Target, a DUF4410 domain-containing protein from unclassified Planctomycetota: MKSLGGPNALDRFTAVGVDSFDPSPMLGAVPSSFAGPVQTAVVKRLIETQMFSSVAKGAPAPGGVLIRGKFVDFDPGGSAFRAVGFGVDPFLTAQIELVDTASNQVLGVAMVTGTIKSAVRTGSAELADGIAKAVKGLVEQHHTKRE

Starting design, an 85-residue minibinder: DEKIEEKYKKDDGDELLVGFRLEKDDVTLNLELIMDKDGKPTLRMNAIAKKPFKSHSELIKEFEDEIIEILEEGKEILEELKKKR

Co-folded model of the target and the binder:
């Protein structure tokens, strides 16, 4: 799996785009309707970082980095954690690529997993916030933090 | 190192009680203990892995002992909250 490099690997990008994640690897196991909410939630979380001057759905502004992904696993909840008295929301896992759109070079690959709320049947970005936090965290690990 | 980050109450009525960040090898795991809008304690998580995993179950197993310790601490937090409520 290709590593993104150092903690500043994304600093040179002022624009980011977030593609709609591909549900096809998990057809039948993951609702294709999750793609929209996940994309929206990731965009929202990246805007909050203030690390980019623009954040777009789909292709970024010229010279930007593209975040694209595919769903690779889904847990509908109720694993071993329920034995200790906690509810557990479903978990959605994606394989993520970051692409330098000027060169079409894949900068790195990672896997992210995160909660998607069990009551979600609609396109609300708040309902996919868990996996969006994971993507935000990935970006933060490779961008200079503001002081 | 474990780092506790508390977050403010979310707009949808869920309340973050406590958050934990675990880092091991090329994996970062964030666990959130929340009180949902129905008053039920719920575990939520997000994780980043820069190495291959076949499933999130394999990822969770890698942190199994740490997660158990956090869940035991979560029970203590819930008991303290019952005293306030």
């Amino acid at each position: 799996m290709k590593s993104l490099g150092g903690p500043n690997a994304l600093d040179r990008f002022t624009a980011v785009g977030v593609d709609s994640f591909d549900p096809s690897p998990m057809l039948g196991a993951v609702p294709s309707s999750f793609a929209g909410p996940v994309q929206t939630a990731v965009v929202k979380r990246l805007i909050e970082t203030q690390m980019f001057s623009s954040v777009a759905k789909g292709a970024p502004a010229p010279g930007g980095v593209l975040i694209r992904g595919k769903f690779v696993d889904f847990d509908p909840g109720g694993s071993a954690f329920r034995a200790v008295g906690f509810g557990v929301d479903p978990f959605l896992t994606a394989q993520i690529e970051l692409v330098d759109t000027a060169s079409n070079q894949v900068l790195g690959v990672a896997m992210v997993t995160g909660t998607i709320k069990s009551a979600v049947r609609t396109g609300s970005a708040e309902l996919a916030d868990g996996i969006a936090k994971a993507v935000k965290g990935l970006v933060e690990q490779h961008h200079t933090k503001r002081e | 190192d474990e780092k506790i980050e508390e977050k403010y109450k979310k707009d949808d009525g869920d309340e973050l009680l406590v958050g934990f960040r675990l880092e091991k090898d090329d994996v970062t795991l964030n666990l959130e203990l929340i009180m949902d809008k129905d008053g039920k304690p719920t575990l939520r998580m997000n994780a980043i892995a820069k190495k291959p995993f076949k499933s999130h179950s394999e990822l969770i197993k890698e942190f199994e002992d740490e997660i158990i310790e956090i869940l035991e601490e979560g029970k203590e937090i819930l008991e303290e909250l019952k005293k306030k409520r």

The site centred on the target strand running from M111 to T115, which paired with the binder's fourth strand through backbone hydrogen bonds. On one side, target F81, V84 and F86 offered a hydrophobic patch to the binder's helix. On the other, a target helix presented K133, A134, L138, Q141 and H142.

All structures and binding outcomes described here were computed predictions, and none was measured. Each round was compared with the reference, the best design up to that point, which was initially the starting design. Mutations were always in the binder.

## Round 1

K50→W replaced a loop lysine that hydrogen-bonded to target Q141 and H142. The variant ranked worse. The tryptophan lay against target K2, S3, L4, V109, A110, L138 and H142, but both hydrogen bonds disappeared, as did the salt bridge from binder D12 to target K117. In this background, broader packing apparently did not repay those losses.

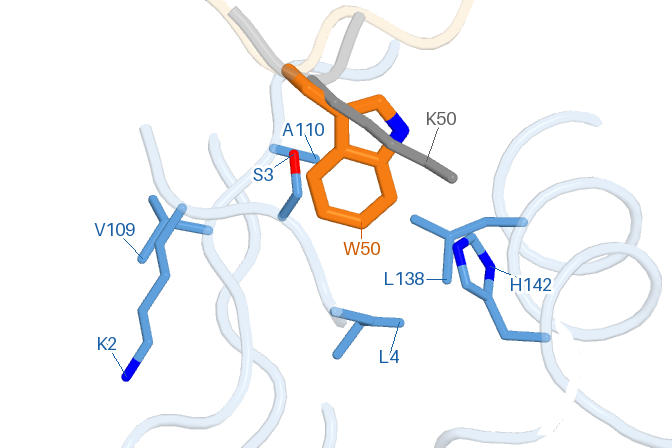
K50→W, with the old side chain gray, the new one orange and target residues, including L4, V109, L138 and H142, blue. Here and below, any dashes link polar atoms that lie close in one sampled model; only those that persist from model to model count as bonds in the text.

## Round 2

D14→N, E32→D and L71→Q came together. D14 and E32 had formed salt bridges with target K117 and K133, respectively, while helix residue L71 rested on target F81, V84 and F86. The result ranked far worse and had no reliable pose. A polar amide would suit that hydrophobic patch poorly, although weakened salt bridges could also have contributed.

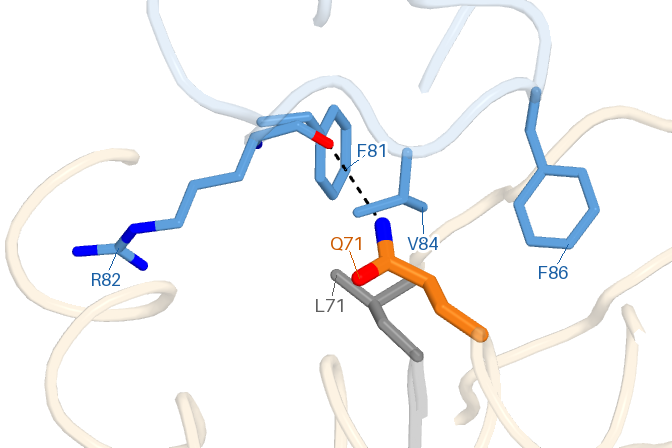
L71→Q with target F81, R82, V84 and F86.

## Round 3

N46→E changed a fourth-strand residue that only grazed target T113, G114, G130, K133 and A134. The ranking stayed about the same. Glutamate settled against target G130, K133 and A134 and formed a salt bridge with K133. Lost packing at target G87 and D89, or the cost of desolvating the charge, may have offset the gain.

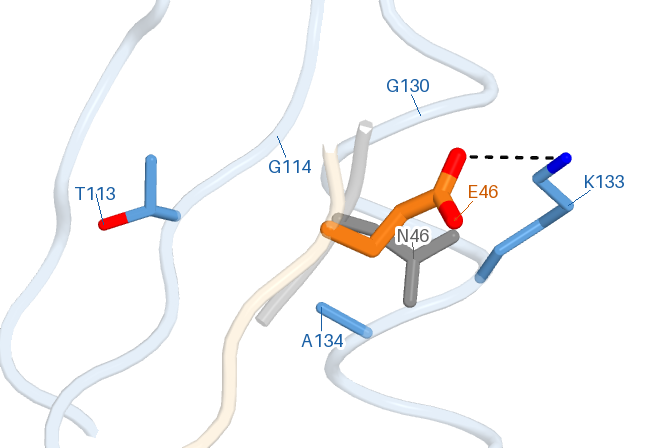
N46→E near target G130, K133 and A134.

## Round 4

D12→L removed a loop carboxylate paired with target K117. The design ranked about level with the reference. Leucine found no lasting contact, and binder D14 also lost its bridge to K117, while new contacts appeared at target D75, V84 and F86. The loop's salt bridges seemed replaceable.

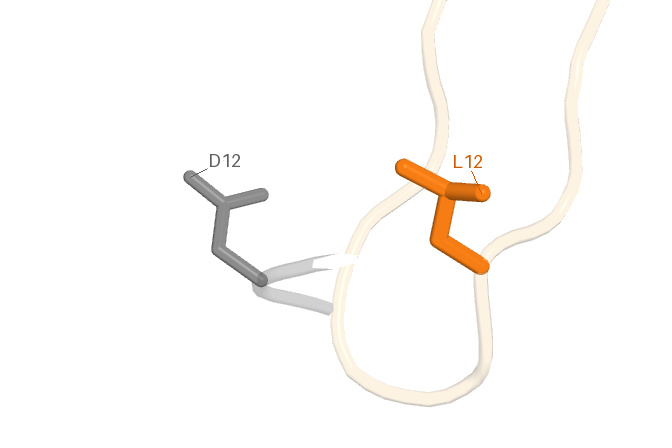
D12→L, with the old binder overlaid on the new pose.

## Round 5

The mutations were L33→Y, L59→R and K75→R. L33, on the third strand, had touched target F86; on the helix, L59 had skimmed target T113 and K75 had leaned on target V84. This combination ranked far worse. No dependable complex emerged. Larger side chains may have crowded the interface, but their effects could not be separated.

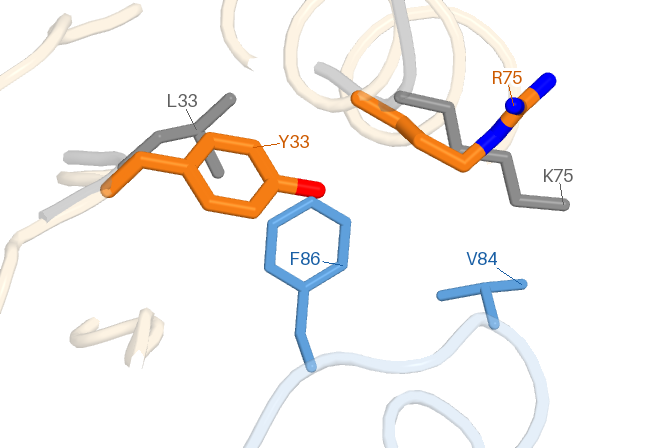
K75→R and L33→Y overlaid on the reference pose, with target V84 and F86.

## Round 6

I48→N put an amide on the fourth strand, where isoleucine had contacted target A134, G137 and L138. It ranked much like the reference. Asparagine kept only the L138 contact, and binder K50 lost its hydrogen bond to target Q141. Full hydrophobic coverage of this spot appeared unnecessary.

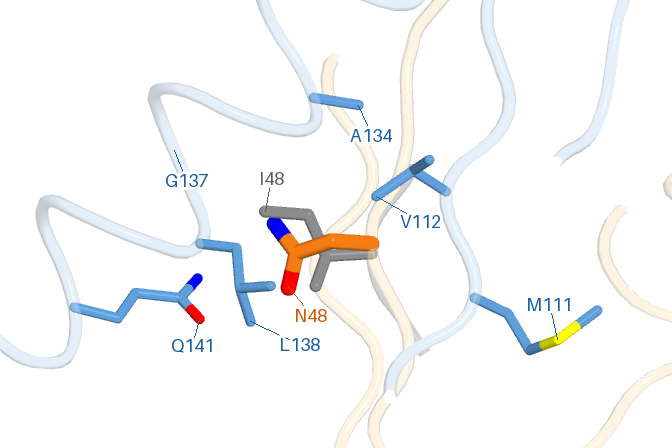
I48→N facing target A134, G137, L138 and Q141.

## Round 7

P52→K exchanged a loop proline that rested on target M1. The ranking was essentially unchanged. Lysine touched the same methionine, suggesting that this contact did not require proline's rigid ring.

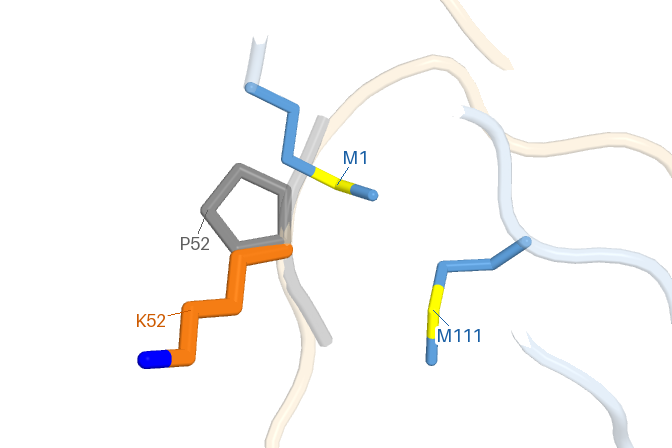
P52→K beside target M1 and M111.

## Round 8

This round combined I48→L, K51→I and I60→V. I48 had contacted target A134, G137 and L138, loop residue K51 had brushed target M1 and M111, and helix residue I60 had met target F81. The variant ranked far worse and could not be placed reliably. Because position 48 had tolerated asparagine, shorter reach toward F81 or an altered loop seemed plausible causes, though leucine's different branching was not ruled out.

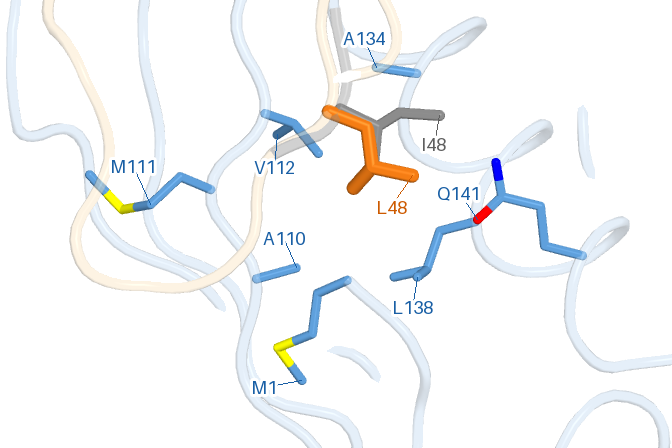
I48→L with target M111, V112, A134 and L138.

## Round 9

L33→F, A47→K and H56→N were tried together. L33 had touched target F86, and A47 had paired its backbone with target T113. H56, on the helix, had lain against target D75 and F91, with a backbone hydrogen bond to target D73. The trio ranked far worse, leaving the pose uncertain. A long lysine may have disturbed the strand pairing, or asparagine may have covered F91 too poorly.

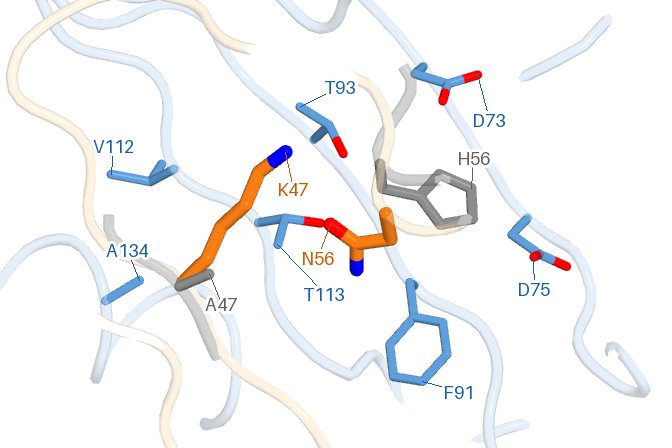
H56→N and A47→K overlaid on the reference pose, with target D75, F91 and T113.

## Round 10

L43→I accompanied H56→Q and L59→Q. L43, on the fourth strand, had contacted target F81 and shared a backbone hydrogen bond with target G87. H56 had met target D73, D75 and F91, and L59 had just reached target T113. The design ranked far worse, with no trustworthy pose. Two flexible amides on the helix might have loosened packing, as might the reshaped side chain at 43.

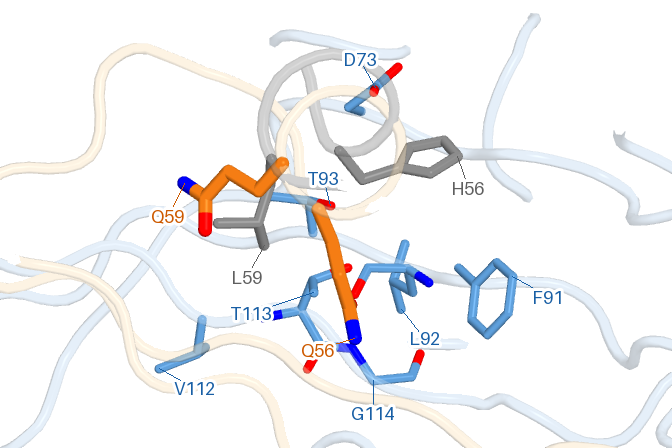
H56→Q and L59→Q overlaid on the reference pose, with target F91, T93 and T113.

## Round 11

T42→H altered a fourth-strand threonine lying against target G87. Its rank was about that of the reference. Histidine hydrogen-bonded to target D89, while binder R44 stopped packing there, which probably amounted to an even trade.

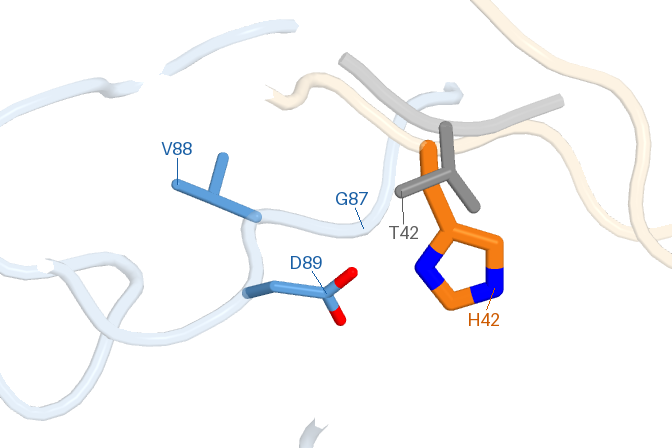
T42→H beside target G87, V88 and D89.

## Round 12

D12→E lengthened the acidic loop residue that bridged to target K117. The ranking hardly moved. Despite the retained charge, neither E12 nor binder D14 held a bridge to K117, and contacts were gained at target D75, V84 and F86. The resemblance to the leucine variant suggested that position 12 mattered little.

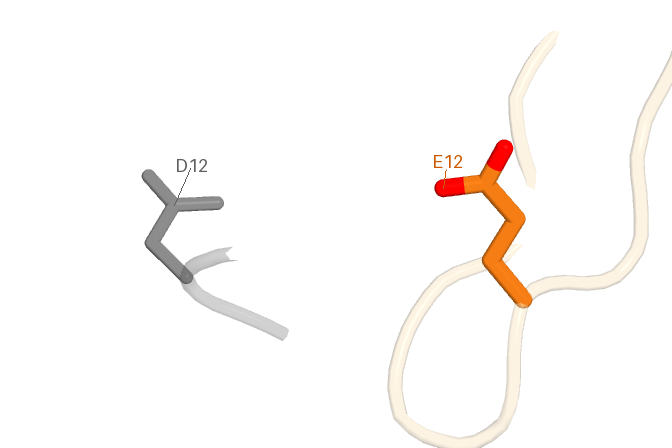
D12→E, with the old binder overlaid on the new pose.

## Round 13

The next set was K7→L, A47→E and S55→E. K7, on the first strand, had no regular target partner, A47 had backbone-paired with target T113, and loop residue S55 had grazed target D73. The set ranked far worse and yielded no convincing pose. Both charges at 47 had now accompanied this outcome, consistent with a need for a small, neutral residue, although neither was tested alone.

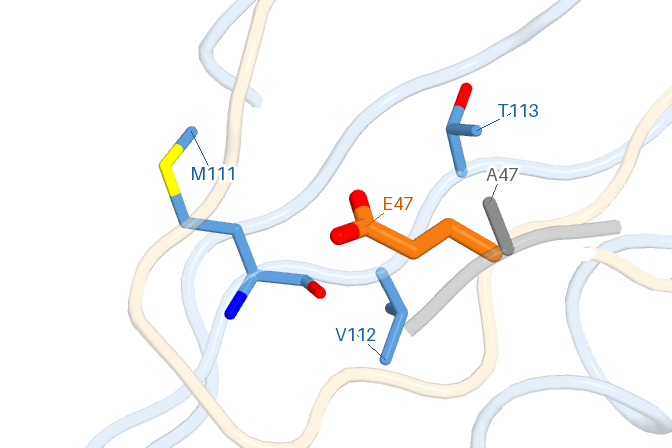
A47→E overlaid on the reference pose, with target M111, V112 and T113.

## Round 14

K10→R, I48→A and K51→E were applied at once. K10, on the first strand, had sat near the like charge of target R45. I48 had covered target A134, G137 and L138, and K51 had lightly touched target M1 and M111. The variant ranked worse. R10 had no persistent contact, A48 retained only L138, and E51 brushed M111. Similar losses at 48 had been tolerated with asparagine, so the contacts did not fully explain the decline.

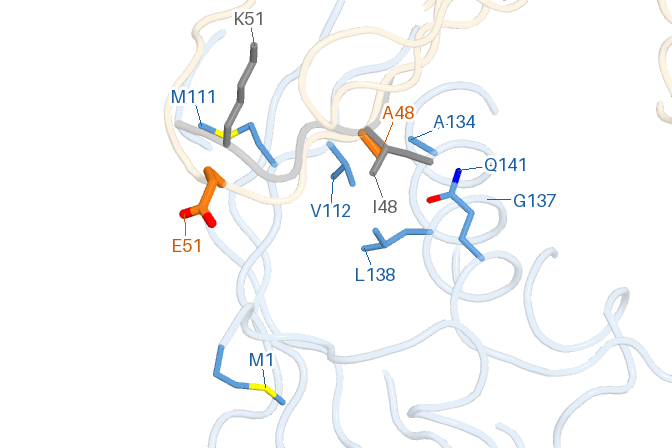
I48→A and K51→E with target M1, M111, A134 and L138.

## Round 15

L33→I moved the branch point of a side chain touching target F86. The two designs ranked about equally. Isoleucine preserved the contact, as might be expected of an equally large hydrophobic residue well suited to a strand.

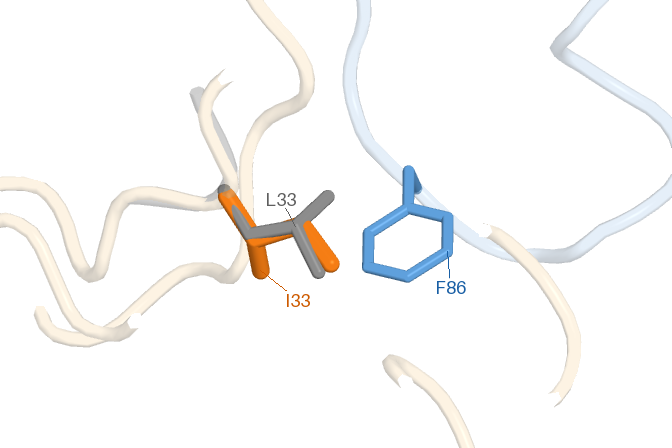
L33→I beside target F86.

## Round 16

H56→F replaced the helix histidine that lay against target D75 and F91 and bonded through its backbone to target D73. This design ranked far better and became the reference. Phenylalanine kept the backbone bond and packed against target F91 and T113. A nonpolar ring probably suited the aromatic face and the threonine methyl, without the cost of burying polar atoms. That reading also fitted the amides tried here in rounds 9 and 10.

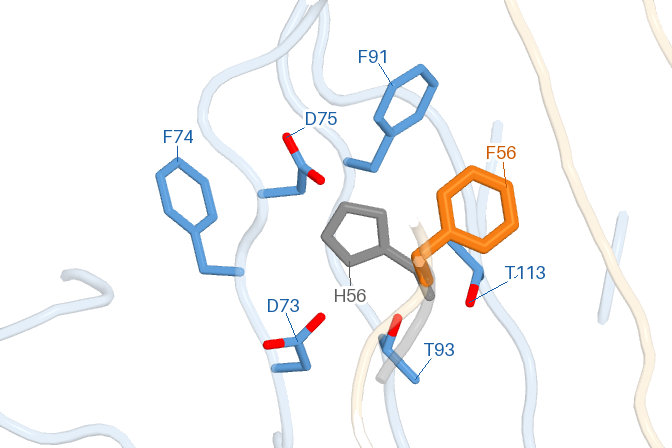
H56→F among target D73, D75, F91, T93 and T113.

## Round 17

With F56 carried forward, S57→K changed the adjacent helix serine, which lightly touched target D75. It ranked worse than the reference. Lysine made no stable contact despite the nearby acid, and binder K37 came close to the like charge of target R121. The long side chain may have been poorly placed to pair with D75.

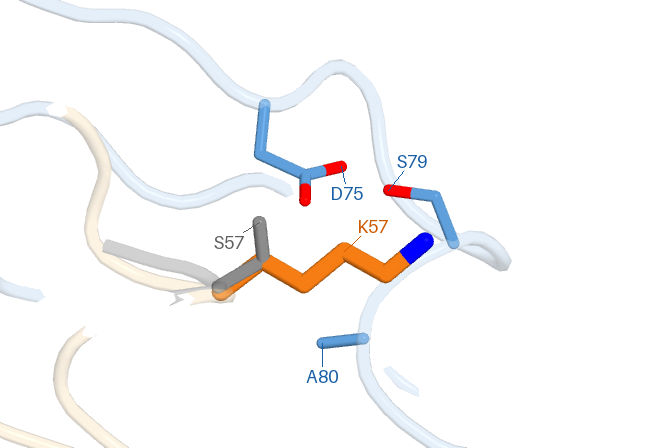
S57→K near target D75, S79 and A80.

## Round 18

P41→K, K50→W and F53→Y were added to the F56 reference. P41, on the fourth strand, had touched target F86 and backbone-paired with target G87. In the loop, K50 had contacted target L138 and hydrogen-bonded to target Q141 and H142, while F53 had rested on target T93 and M111. The combination ranked better, and all three mutations entered the reference.

K41 preserved proline's contacts, and W50 spread across target K2, S3, L4, V109, A110, L138 and H142. Y53 kept its ring contacts and added a hydrogen bond to target T113, presumably through its hydroxyl. Binder L43 and N46 also gained packing. Since K50→W alone had ranked worse in round 1, either its value depended on its neighbours or the other mutations outweighed its cost.

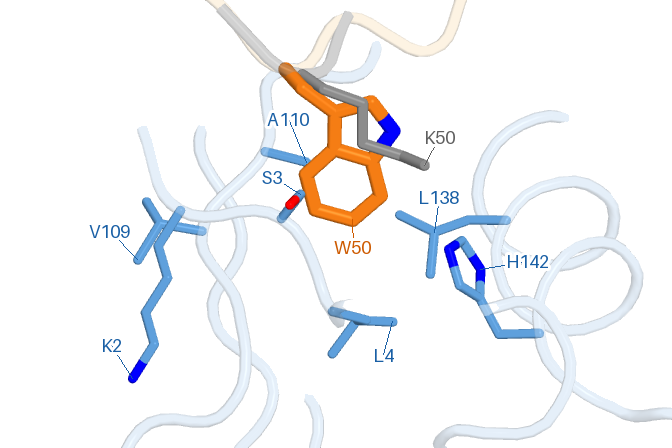
K50→W with target K2, S3, L4, V109, A110, L138 and H142.

## Round 19

K54→Y changed a loop lysine in marginal contact with target D73. The variant ranked worse and was not kept. Tyrosine likewise only grazed D73, while binder F56 and S57 lost their backbone hydrogen bonds to target D75 and binder N46 lost its packing against target K133. The ring may have shifted the start of the helix without finding a surface of its own.

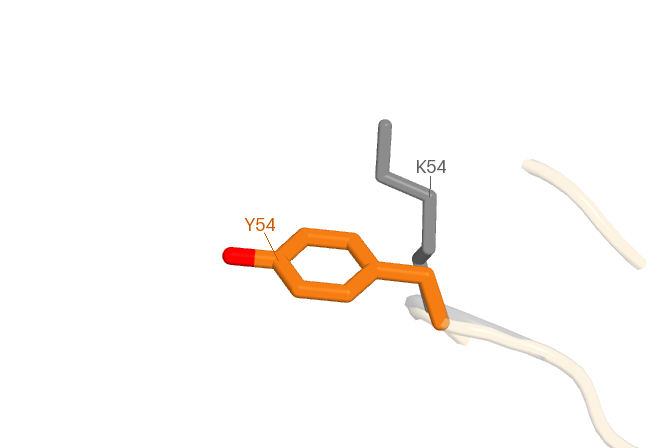
K54→Y, with no target residue close enough to be drawn.

## The resulting design

The best design came from round 18. It carried P41→K, K50→W, F53→Y and H56→F, ranked far better than the start, and had a confidently predicted interface.

Final sequence: DEKIEEKYKKDDGDELLVGFRLEKDDVTLNLELIMDKDGKKTLRMNAIAWKPYKSFSELIKEFEDEIIEILEEGKEILEELKKKR

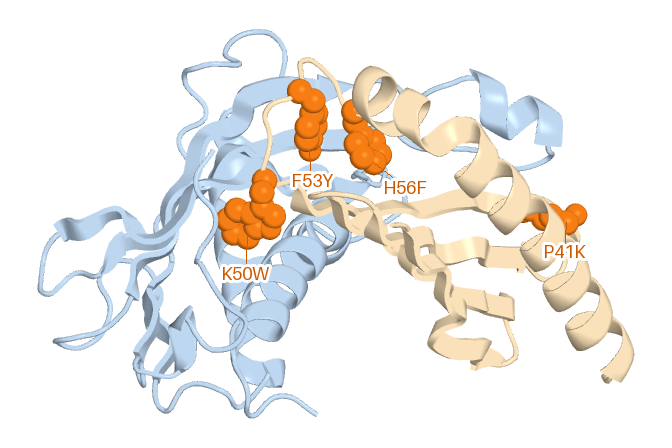
The final complex, with the target pale blue, the binder pale orange and the side chains that differ from the start as orange spheres.

## What the predictions favored

The predictions favored a binder strand held by backbone hydrogen bonds, from positions 41 and 43 to target G87 and from 45, 47 and 49 to target T115, T113 and M111. Beside it, hydrophobic binder residues L33, L43, I60, I67, I68, L71 and L78 covered the target patch of F81, V84 and F86.

The clearest preference was for a nonpolar aromatic ring at binder position 56, against target F91 and T113. Serine was preferred to lysine at 57, where it ultimately hydrogen-bonded to target D75. Binder K41, W50 and Y53 were supported only as a group. Positions 12, 33, 42, 46, 48 and 52 tolerated the single mutations tried, and gaining or losing a salt bridge at 46 or 12 made little difference.

The predictions argued against lysine at binder position 57, tyrosine at 54, and tryptophan at 50 as a lone change to the starting design. More tentatively, because these came only in combinations, they discouraged charge at 47, amides at 56, polar residues at 59 or 71, and a shorter side chain at 60.